User: The target is a carboxymuconolactone decarboxylase family protein from the Vibrio harveyi group.

Target sequence: MKEFGSLSERQRELISLNVANYNQCHYCVSGHTFSAKRIGLTLEECSDAQRGIAEDSGEQAMLFLSRTILERKGNISQDDIELAFYNGLTENQIIQVCAWTALNTFSNWVNNITKPKIDFPKIDII

Starting nanobody, numbered sequentially along the chain: DVQLVESGGGLVQPGGSLRLSCAASESIFRYPFMAWYRQGPGEQRELVAVINKKGSPKYADSVKGRFTISRDNAKNMVYLLMSNLRPEDTAVYYCNRLSIRPWGQGTQVTVSS

Modelled complex:
């Protein structure tokens, strides 16, 4: 059973790529691209996710919400919440996008500090 | 990347109307959302209106009832009809596909008595 049941594995990888781009984590962008390809995402989809772009409406909404959380430093408004509902997200998905954004930010910071060797194909931060 | 070109801004008196246009360099048919933002001097960009593929709009409370967003997928155009303009609506207006980038040059709207 997946621990983030309202977000699919695909959705989590897309958010991870967007968050890694926002936090400028080269290791994380490369690592999440590697992981995303193993579950069937294309390089184009991964590149688009770094830009906050998805063709699926729900995925686009998740990327936009994640970016809003980052830009507002977690201080999102009632209008931001209402927009997420308008965009098609459920309350559980909004909470899980917030949680996944925070977890990836933590991971991005740790990797930016420790600077581990990139053991997978290097992917440019866009 | 798509290029987005905003136009239709200008100087108007309070209570006036303007129609902003956004021309996209590629087909917008598949874009889940198109949006208008605005940015006043020294402020961050704020979302003004968004419209989904089905044509259903959502507005910021500050413009609800005064602004109308529409999209014409056949012409690759997005519009913002602004009515009953107030000095507080003064800003550079941008269109965007709800993404980090790209951003165009924007179009200046100035509401002054």

Advisor: The structures and binding effects discussed here are plausible, but all are computed predictions, not measurements.

User: The first trial is P32L in the binder's CDR1, where proline rests against the target's E55, S57 and Q60. If built, would this variant be expected to beat the starting design?

Advisor: Probably not; it would fall far short. No reliable binding arrangement emerges, so I can only guess that leucine is too bulky here. The starting sequence remains the working design.

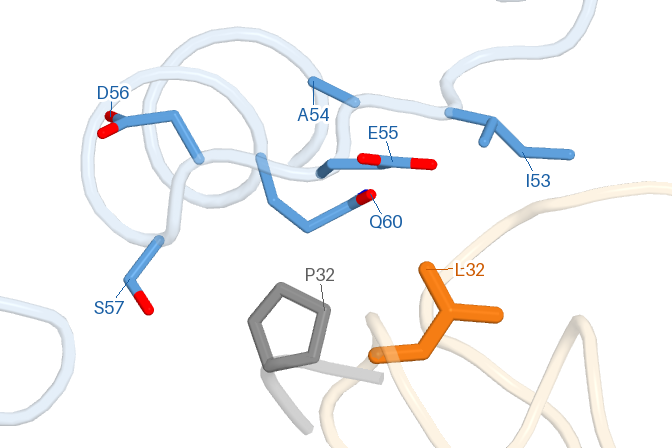
P32L laid onto the earlier pose near E55, S57 and Q60, with the old side chain gray, the new one orange and target residues blue. Only one of the repeated predictions is pictured each time, with dashes for its possible hydrogen bonds; the text follows the consensus of the predictions, so the two can differ.

User: In CDR2, K58 lies against the target's E82, L83 and Y86 and forms a salt bridge with E82. If the binder carried K58F, would predicted binding get stronger?

Advisor: Yes, much stronger. Phenylalanine meets the same residues without the salt bridge, and the binder's D61 gains a backbone hydrogen bond to the target's D79. Covering L83 and Y86 with a nonpolar ring is probably worth more than the charge pair. K58F enters the working design.

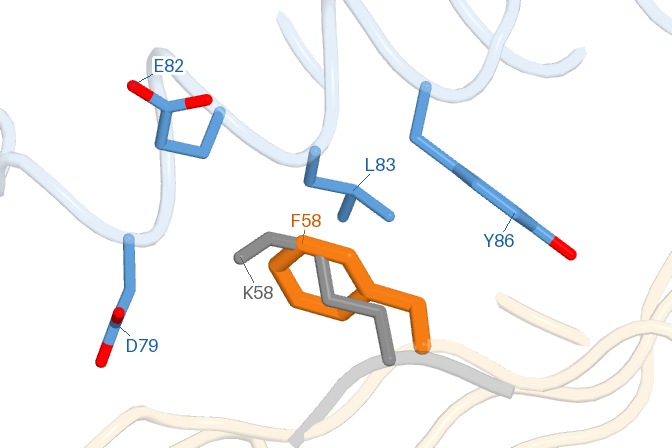
K58F beside the target's E82, L83 and Y86.

User: Is predicted binding preserved, improved or reduced when F58L replaces that ring against E82, L83 and Y86?

Advisor: Greatly reduced, so F58 stays. The variant has no dependable pose to inspect, but the result suggests that being hydrophobic is not enough here.

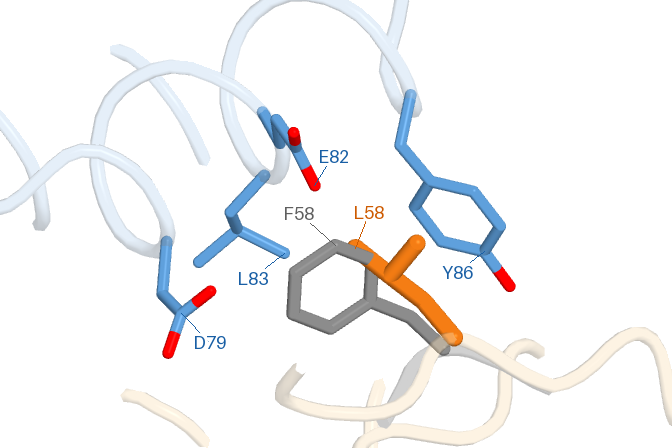
F58L with the target's E82, L83 and Y86.

User: I100 in CDR3 touches the target's R51 and R67. Can an I100Y variant out-bind the working design in the predictions?

Advisor: Yes, it can, and the edit is kept. Tyrosine reaches the target's F64, R67, T68 and E71. A larger ring with a polar tip plausibly suits this mixed aromatic and charged helix face.

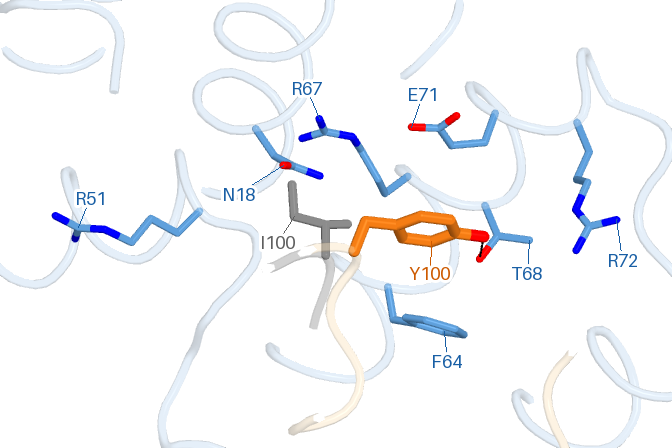
I100Y among the target's F64, R67, T68 and E71.

User: Would F58H, changing the ring that meets the target's E82, L83 and Y86, be expected to beat the working design?

Advisor: Probably not; it would fall short, and F58 stays. Histidine holds on to Y86 alone, perhaps because its smaller, more polar ring covers L83 poorly.

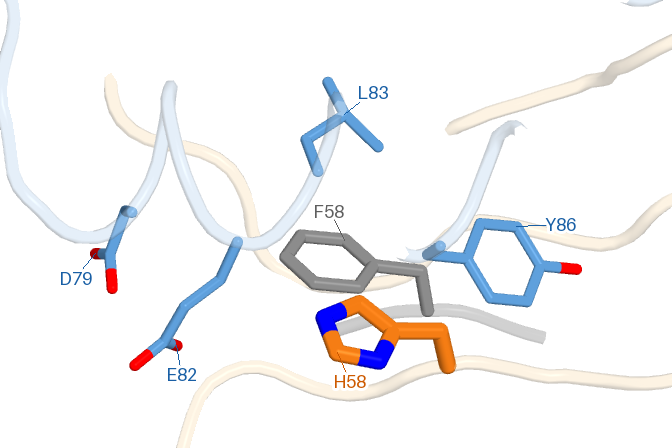
F58H near the target's E82, L83 and Y86.

User: S56 in CDR2 hydrogen-bonds to the target's Y86 through both backbone and side chain. Would S56G strengthen modelled binding?

Advisor: No, it would stay about the same, so the edit is not adopted. Glycine only grazes Y86, which suggests those bonds contribute little.

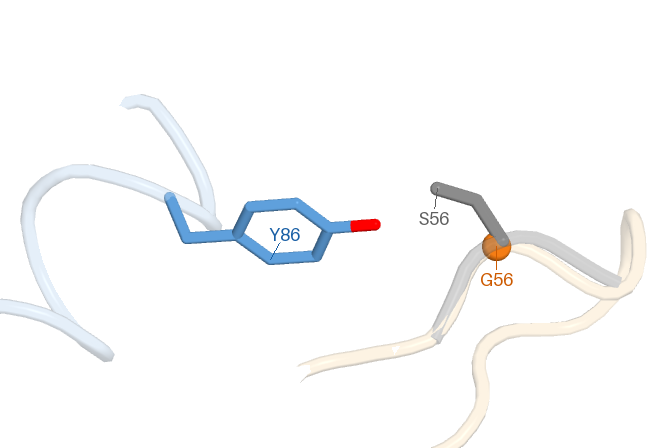
S56G next to the target's Y86.

User: R101 in CDR3 hydrogen-bonds to the backbone of the target's I126. Does R101F preserve, improve or reduce predicted binding?

Advisor: It preserves it, and the working design is unchanged. Phenylalanine leans on the target's R51 instead, apparently trading one modest contact for another.

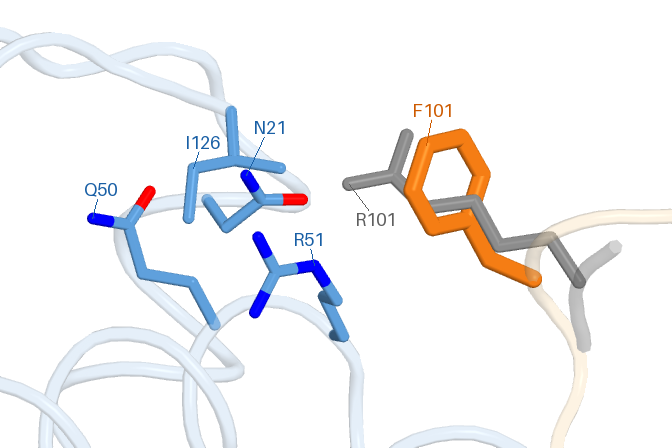
R101F with the target's R51 and I126.

User: N52 in CDR2 just brushes the target's Y86. Can N52F out-bind the working design, as modelled?

Advisor: No, it falls far short and is dropped. The ring reaches the target's L83, but the binder shifts, and its L98 loses a backbone hydrogen bond to the target's Q60. There may be no room for a ring in the earlier arrangement.

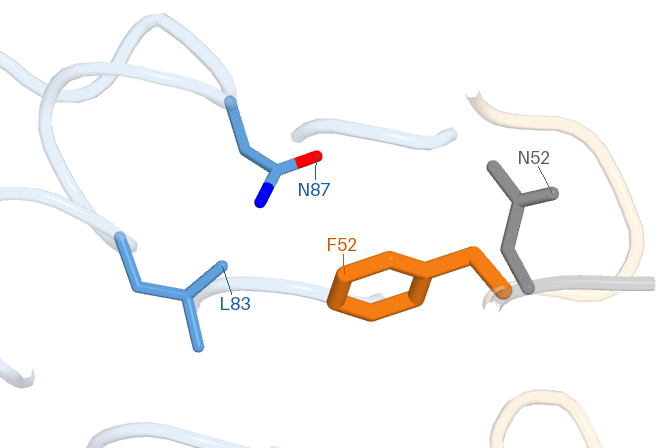
N52F near the target's L83 and N87, with the old binder laid onto the new pose.

User: F58Y adds a hydroxyl to the ring lying against the target's E82, L83 and Y86. Would that be expected to beat the working design?

Advisor: Probably not; it would do worse, so F58 stays. Tyrosine keeps L83 and Y86 but loses E82. The hydroxyl may be awkward to accommodate, nudging the ring out of place.

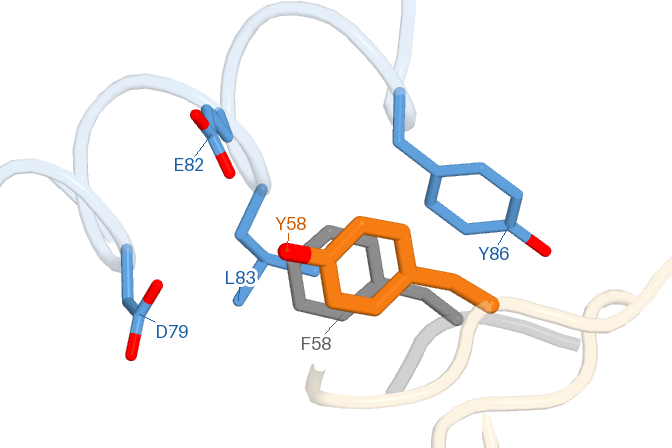
F58Y against the target's E82, L83 and Y86.

User: This trial pairs S56E with L98G. S56 hydrogen-bonds to the target's Y86, while L98 in CDR3 touches the target's F64 and makes a backbone hydrogen bond to Q60. Would predicted binding get stronger?

Advisor: Yes, it would, and both edits are carried forward. E56 hardly meets Y86, and G98 only skims the target's G52, Q60 and F64. However, the binder's F33 gains the target's A61 and F64, and the binder's Y31 gains I53. Removing leucine may make room for F33, but neither edit is tested alone, so the credit cannot be assigned.

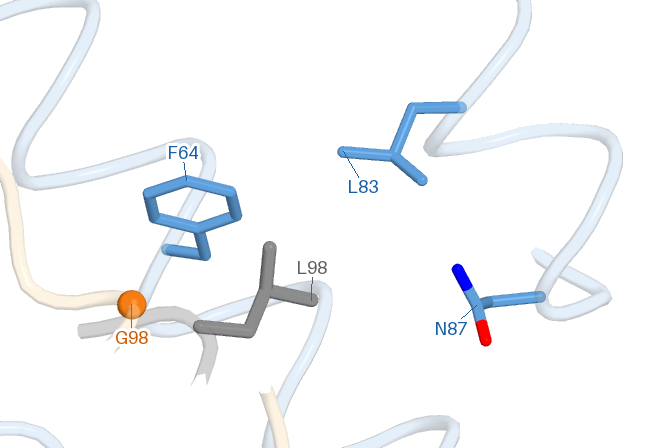
L98G with the target's F64, L83 and N87.

User: Y100 now sits against the target's T68, E71 and R72. Is modelled binding preserved, improved or reduced following Y100W?

Advisor: Reduced, so Y100 stays. Tryptophan touches R67, T68 and E71 and hydrogen-bonds to T68, but the binder's F33 loses the target's F64. The larger ring may disturb packing elsewhere.

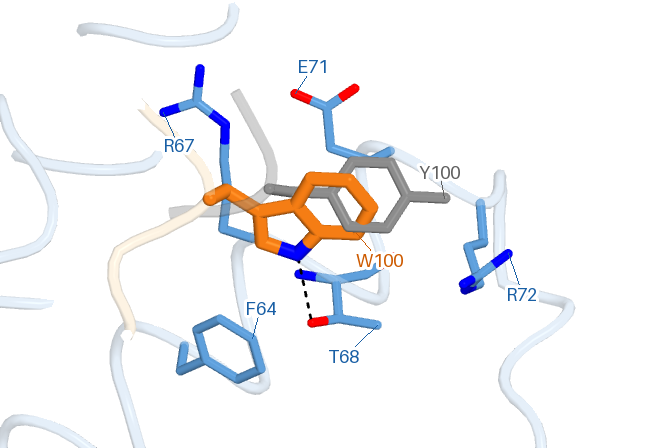
Y100W beside the target's R67, T68, E71 and R72.

User: F58K puts lysine back where phenylalanine meets the target's E82, L83 and Y86. Can it out-bind the working design in the predictions?

Advisor: No, it falls far short and is discarded. Lysine touches only Y86, and the binder shifts, its F33 leaving the target's F64. The ring at 58 seems to help hold the whole pose.

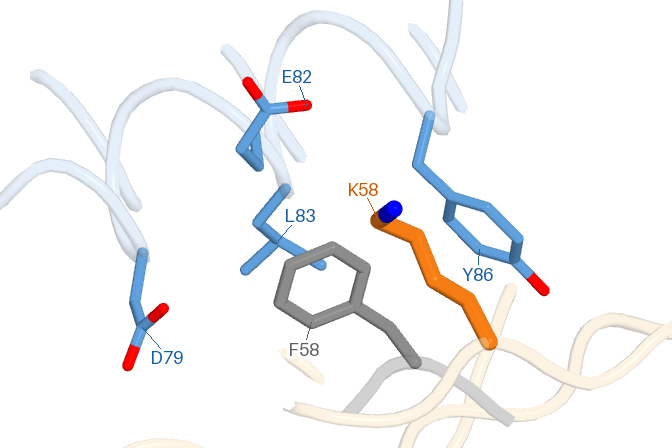
F58K near the target's E82, L83 and Y86.

User: V50 in CDR2 contacts the target's L83. Would a V50I variant be expected to beat the working design?

Advisor: Probably not; it would be far worse, so V50 stays. Isoleucine touches the target's F64 as well as L83, while the binder's F33 loses F64. The extra methyl group may crowd a tight spot.

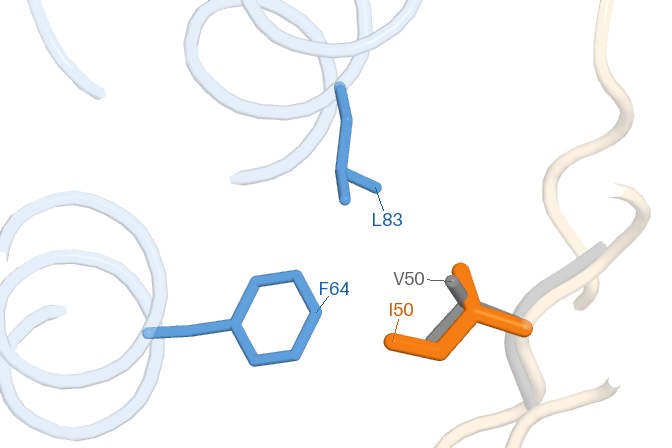
V50I with the target's F64 and L83.

User: R97 in CDR3 hydrogen-bonds to the backbone of the target's R51, close to its like charge. Would R97M strengthen predicted binding?

Advisor: No, it would stay about level, and R97 is retained. Methionine makes only glancing contact with the target's F64. Losing the bond and relieving the repulsion may cancel out.

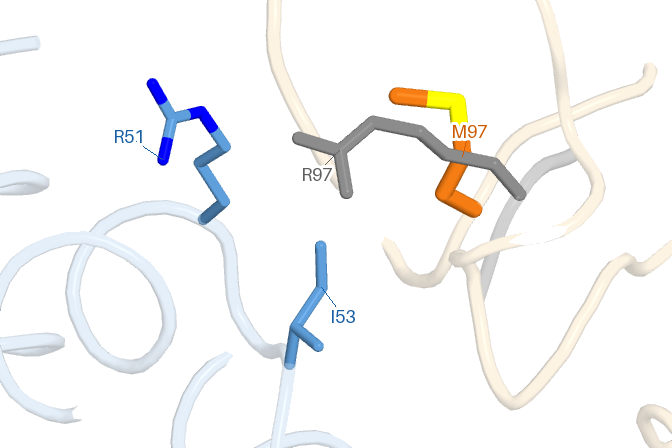
R97M near the target's R51 and I53.

User: Next come F33P and F58I together. F33 in CDR1 lies on the target's Q60, A61 and F64, and F58 on E82, L83 and Y86. Is predicted binding preserved, improved or reduced?

Advisor: Sharply reduced, and neither edit is kept. The binder shifts, with P33 meeting the target's I53, Q60 and F64, and I58 meeting L83 and N87. Losing either ring could be responsible, and this trial cannot separate them.

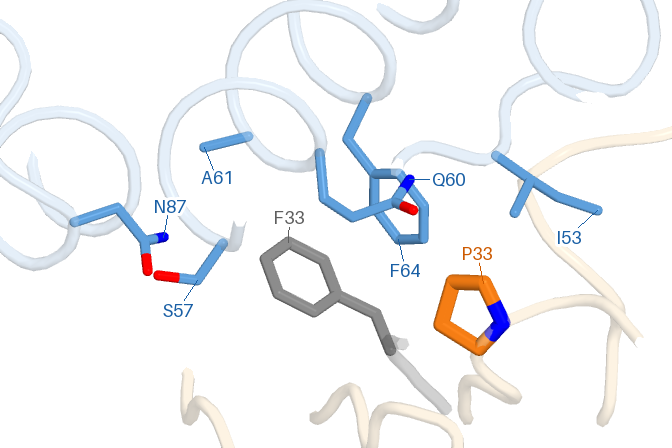
F33P among the target's I53, Q60, A61 and F64.

User: Can F33Y, altering the ring against the target's Q60, A61 and F64, out-bind the working design as modelled?

Advisor: No, it falls short, so F33 stays. Tyrosine keeps Q60 and hydrogen-bonds to the target's N87, but gives up A61 and F64. Satisfying the hydroxyl may draw the ring away from its nonpolar partners.

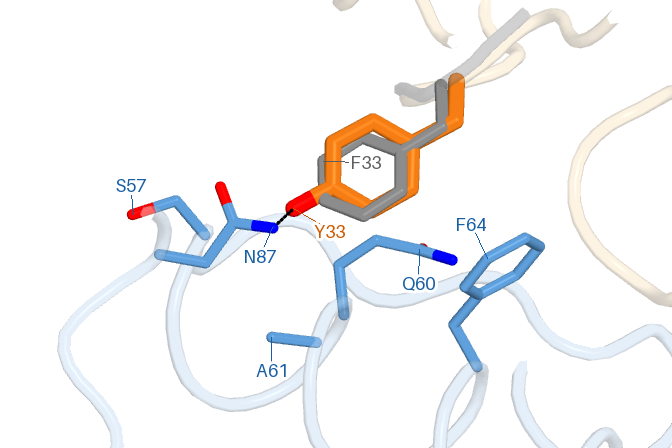
F33Y with the target's Q60, A61, F64 and N87.

User: P32 now touches the target's I53 and Q60. Would a P32T variant be expected to beat the working design?

Advisor: Most likely, yes, and it becomes the working design. Threonine lies against Q60 and hydrogen-bonds to it and to the backbone of the target's A54. The binder's Y100 also gains a hydrogen bond to the target's N18. A compact polar residue probably suits this spot, offering bonds that the side chains of proline and leucine cannot.

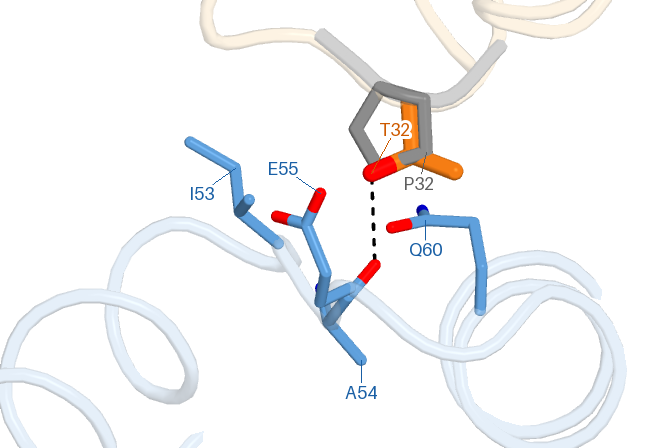
P32T beside the target's I53, A54 and Q60.

User: Y100 now bonds to the target's N18 and touches R51 and R67, while the binder's R101 forms a salt bridge with E71. Would Y100R with R101Y strengthen predicted binding?

Advisor: No, it would weaken instead, and both are dropped. R100 takes over the E71 salt bridge and touches R67 and T68, while Y101 scarcely reaches R51 and R67. Losing tyrosine's contacts at 100 may be the cost, though neither edit is isolated.

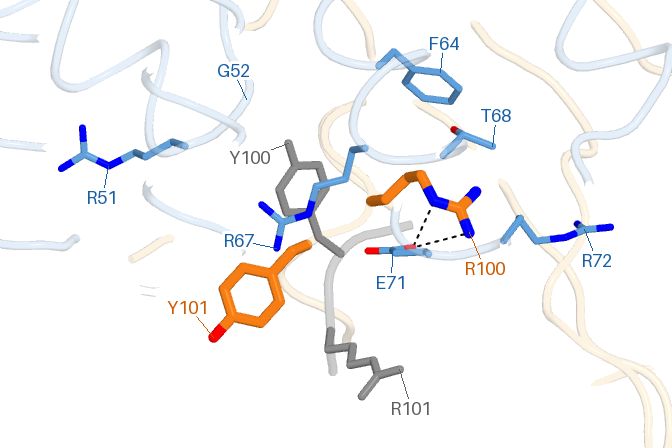
Y100R and R101Y near the target's R51, R67, T68 and E71.

User: Is modelled binding preserved, improved or reduced when F58R replaces the ring against the target's E82, L83 and Y86?

Advisor: Heavily reduced, so F58 stays. Arginine forms a salt bridge with E82 and still touches L83 and Y86. As with lysine, a flexible charged chain seems a poor substitute for the ring.

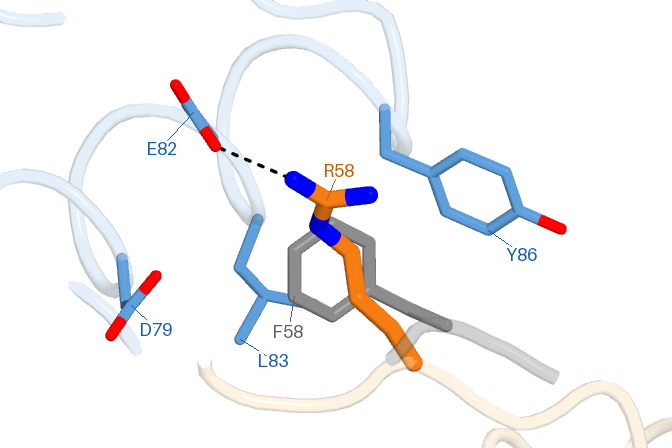
F58R against the target's E82, L83 and Y86.

User: Which design is best overall, and what does this target want from a binder?

Advisor: The best carries P32T, S56E, K58F, L98G and I100Y, and is predicted to bind far better than the start, with a confidently modelled interface.

Final sequence: DVQLVESGGGLVQPGGSLRLSCAASESIFRYTFMAWYRQGPGEQRELVAVINKKGEPFYADSVKGRFTISRDNAKNMVYLLMSNLRPEDTAVYYCNRGSYRPWGQGTQVTVSS

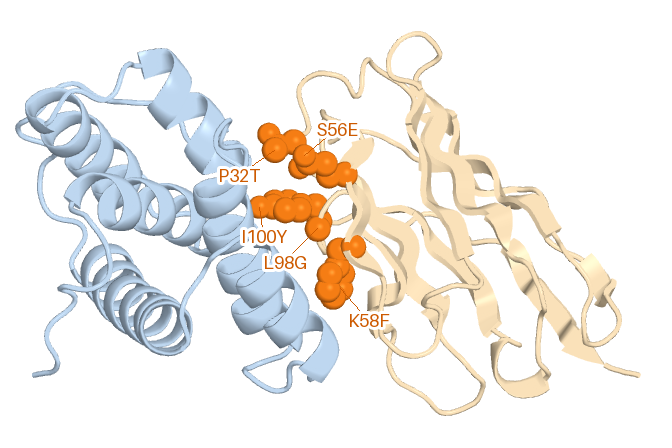
The final complex, with the target pale blue, the binder pale orange and side chains that differ from the start as orange spheres.

Most clearly, the predictions favor phenylalanine at binder position 58, against the target's E82, L83 and Y86. Other rings tried there do worse, and leucine, lysine and arginine far worse. They also favor phenylalanine at 33 against the target's Q60, A61 and F64, threonine at 32 bonding to A54 and Q60, and tyrosine at 100 near N18, R51 and R67. E56 and G98 are supported only as a pair, while the single edits at 56, 97 and 101 make little difference.

The predictions argue against extra bulk at binder positions 50 and 52, leucine at 32, tryptophan at 100, and giving up the nonpolar rings at 33 and 58 for a hydrogen bond or salt bridge.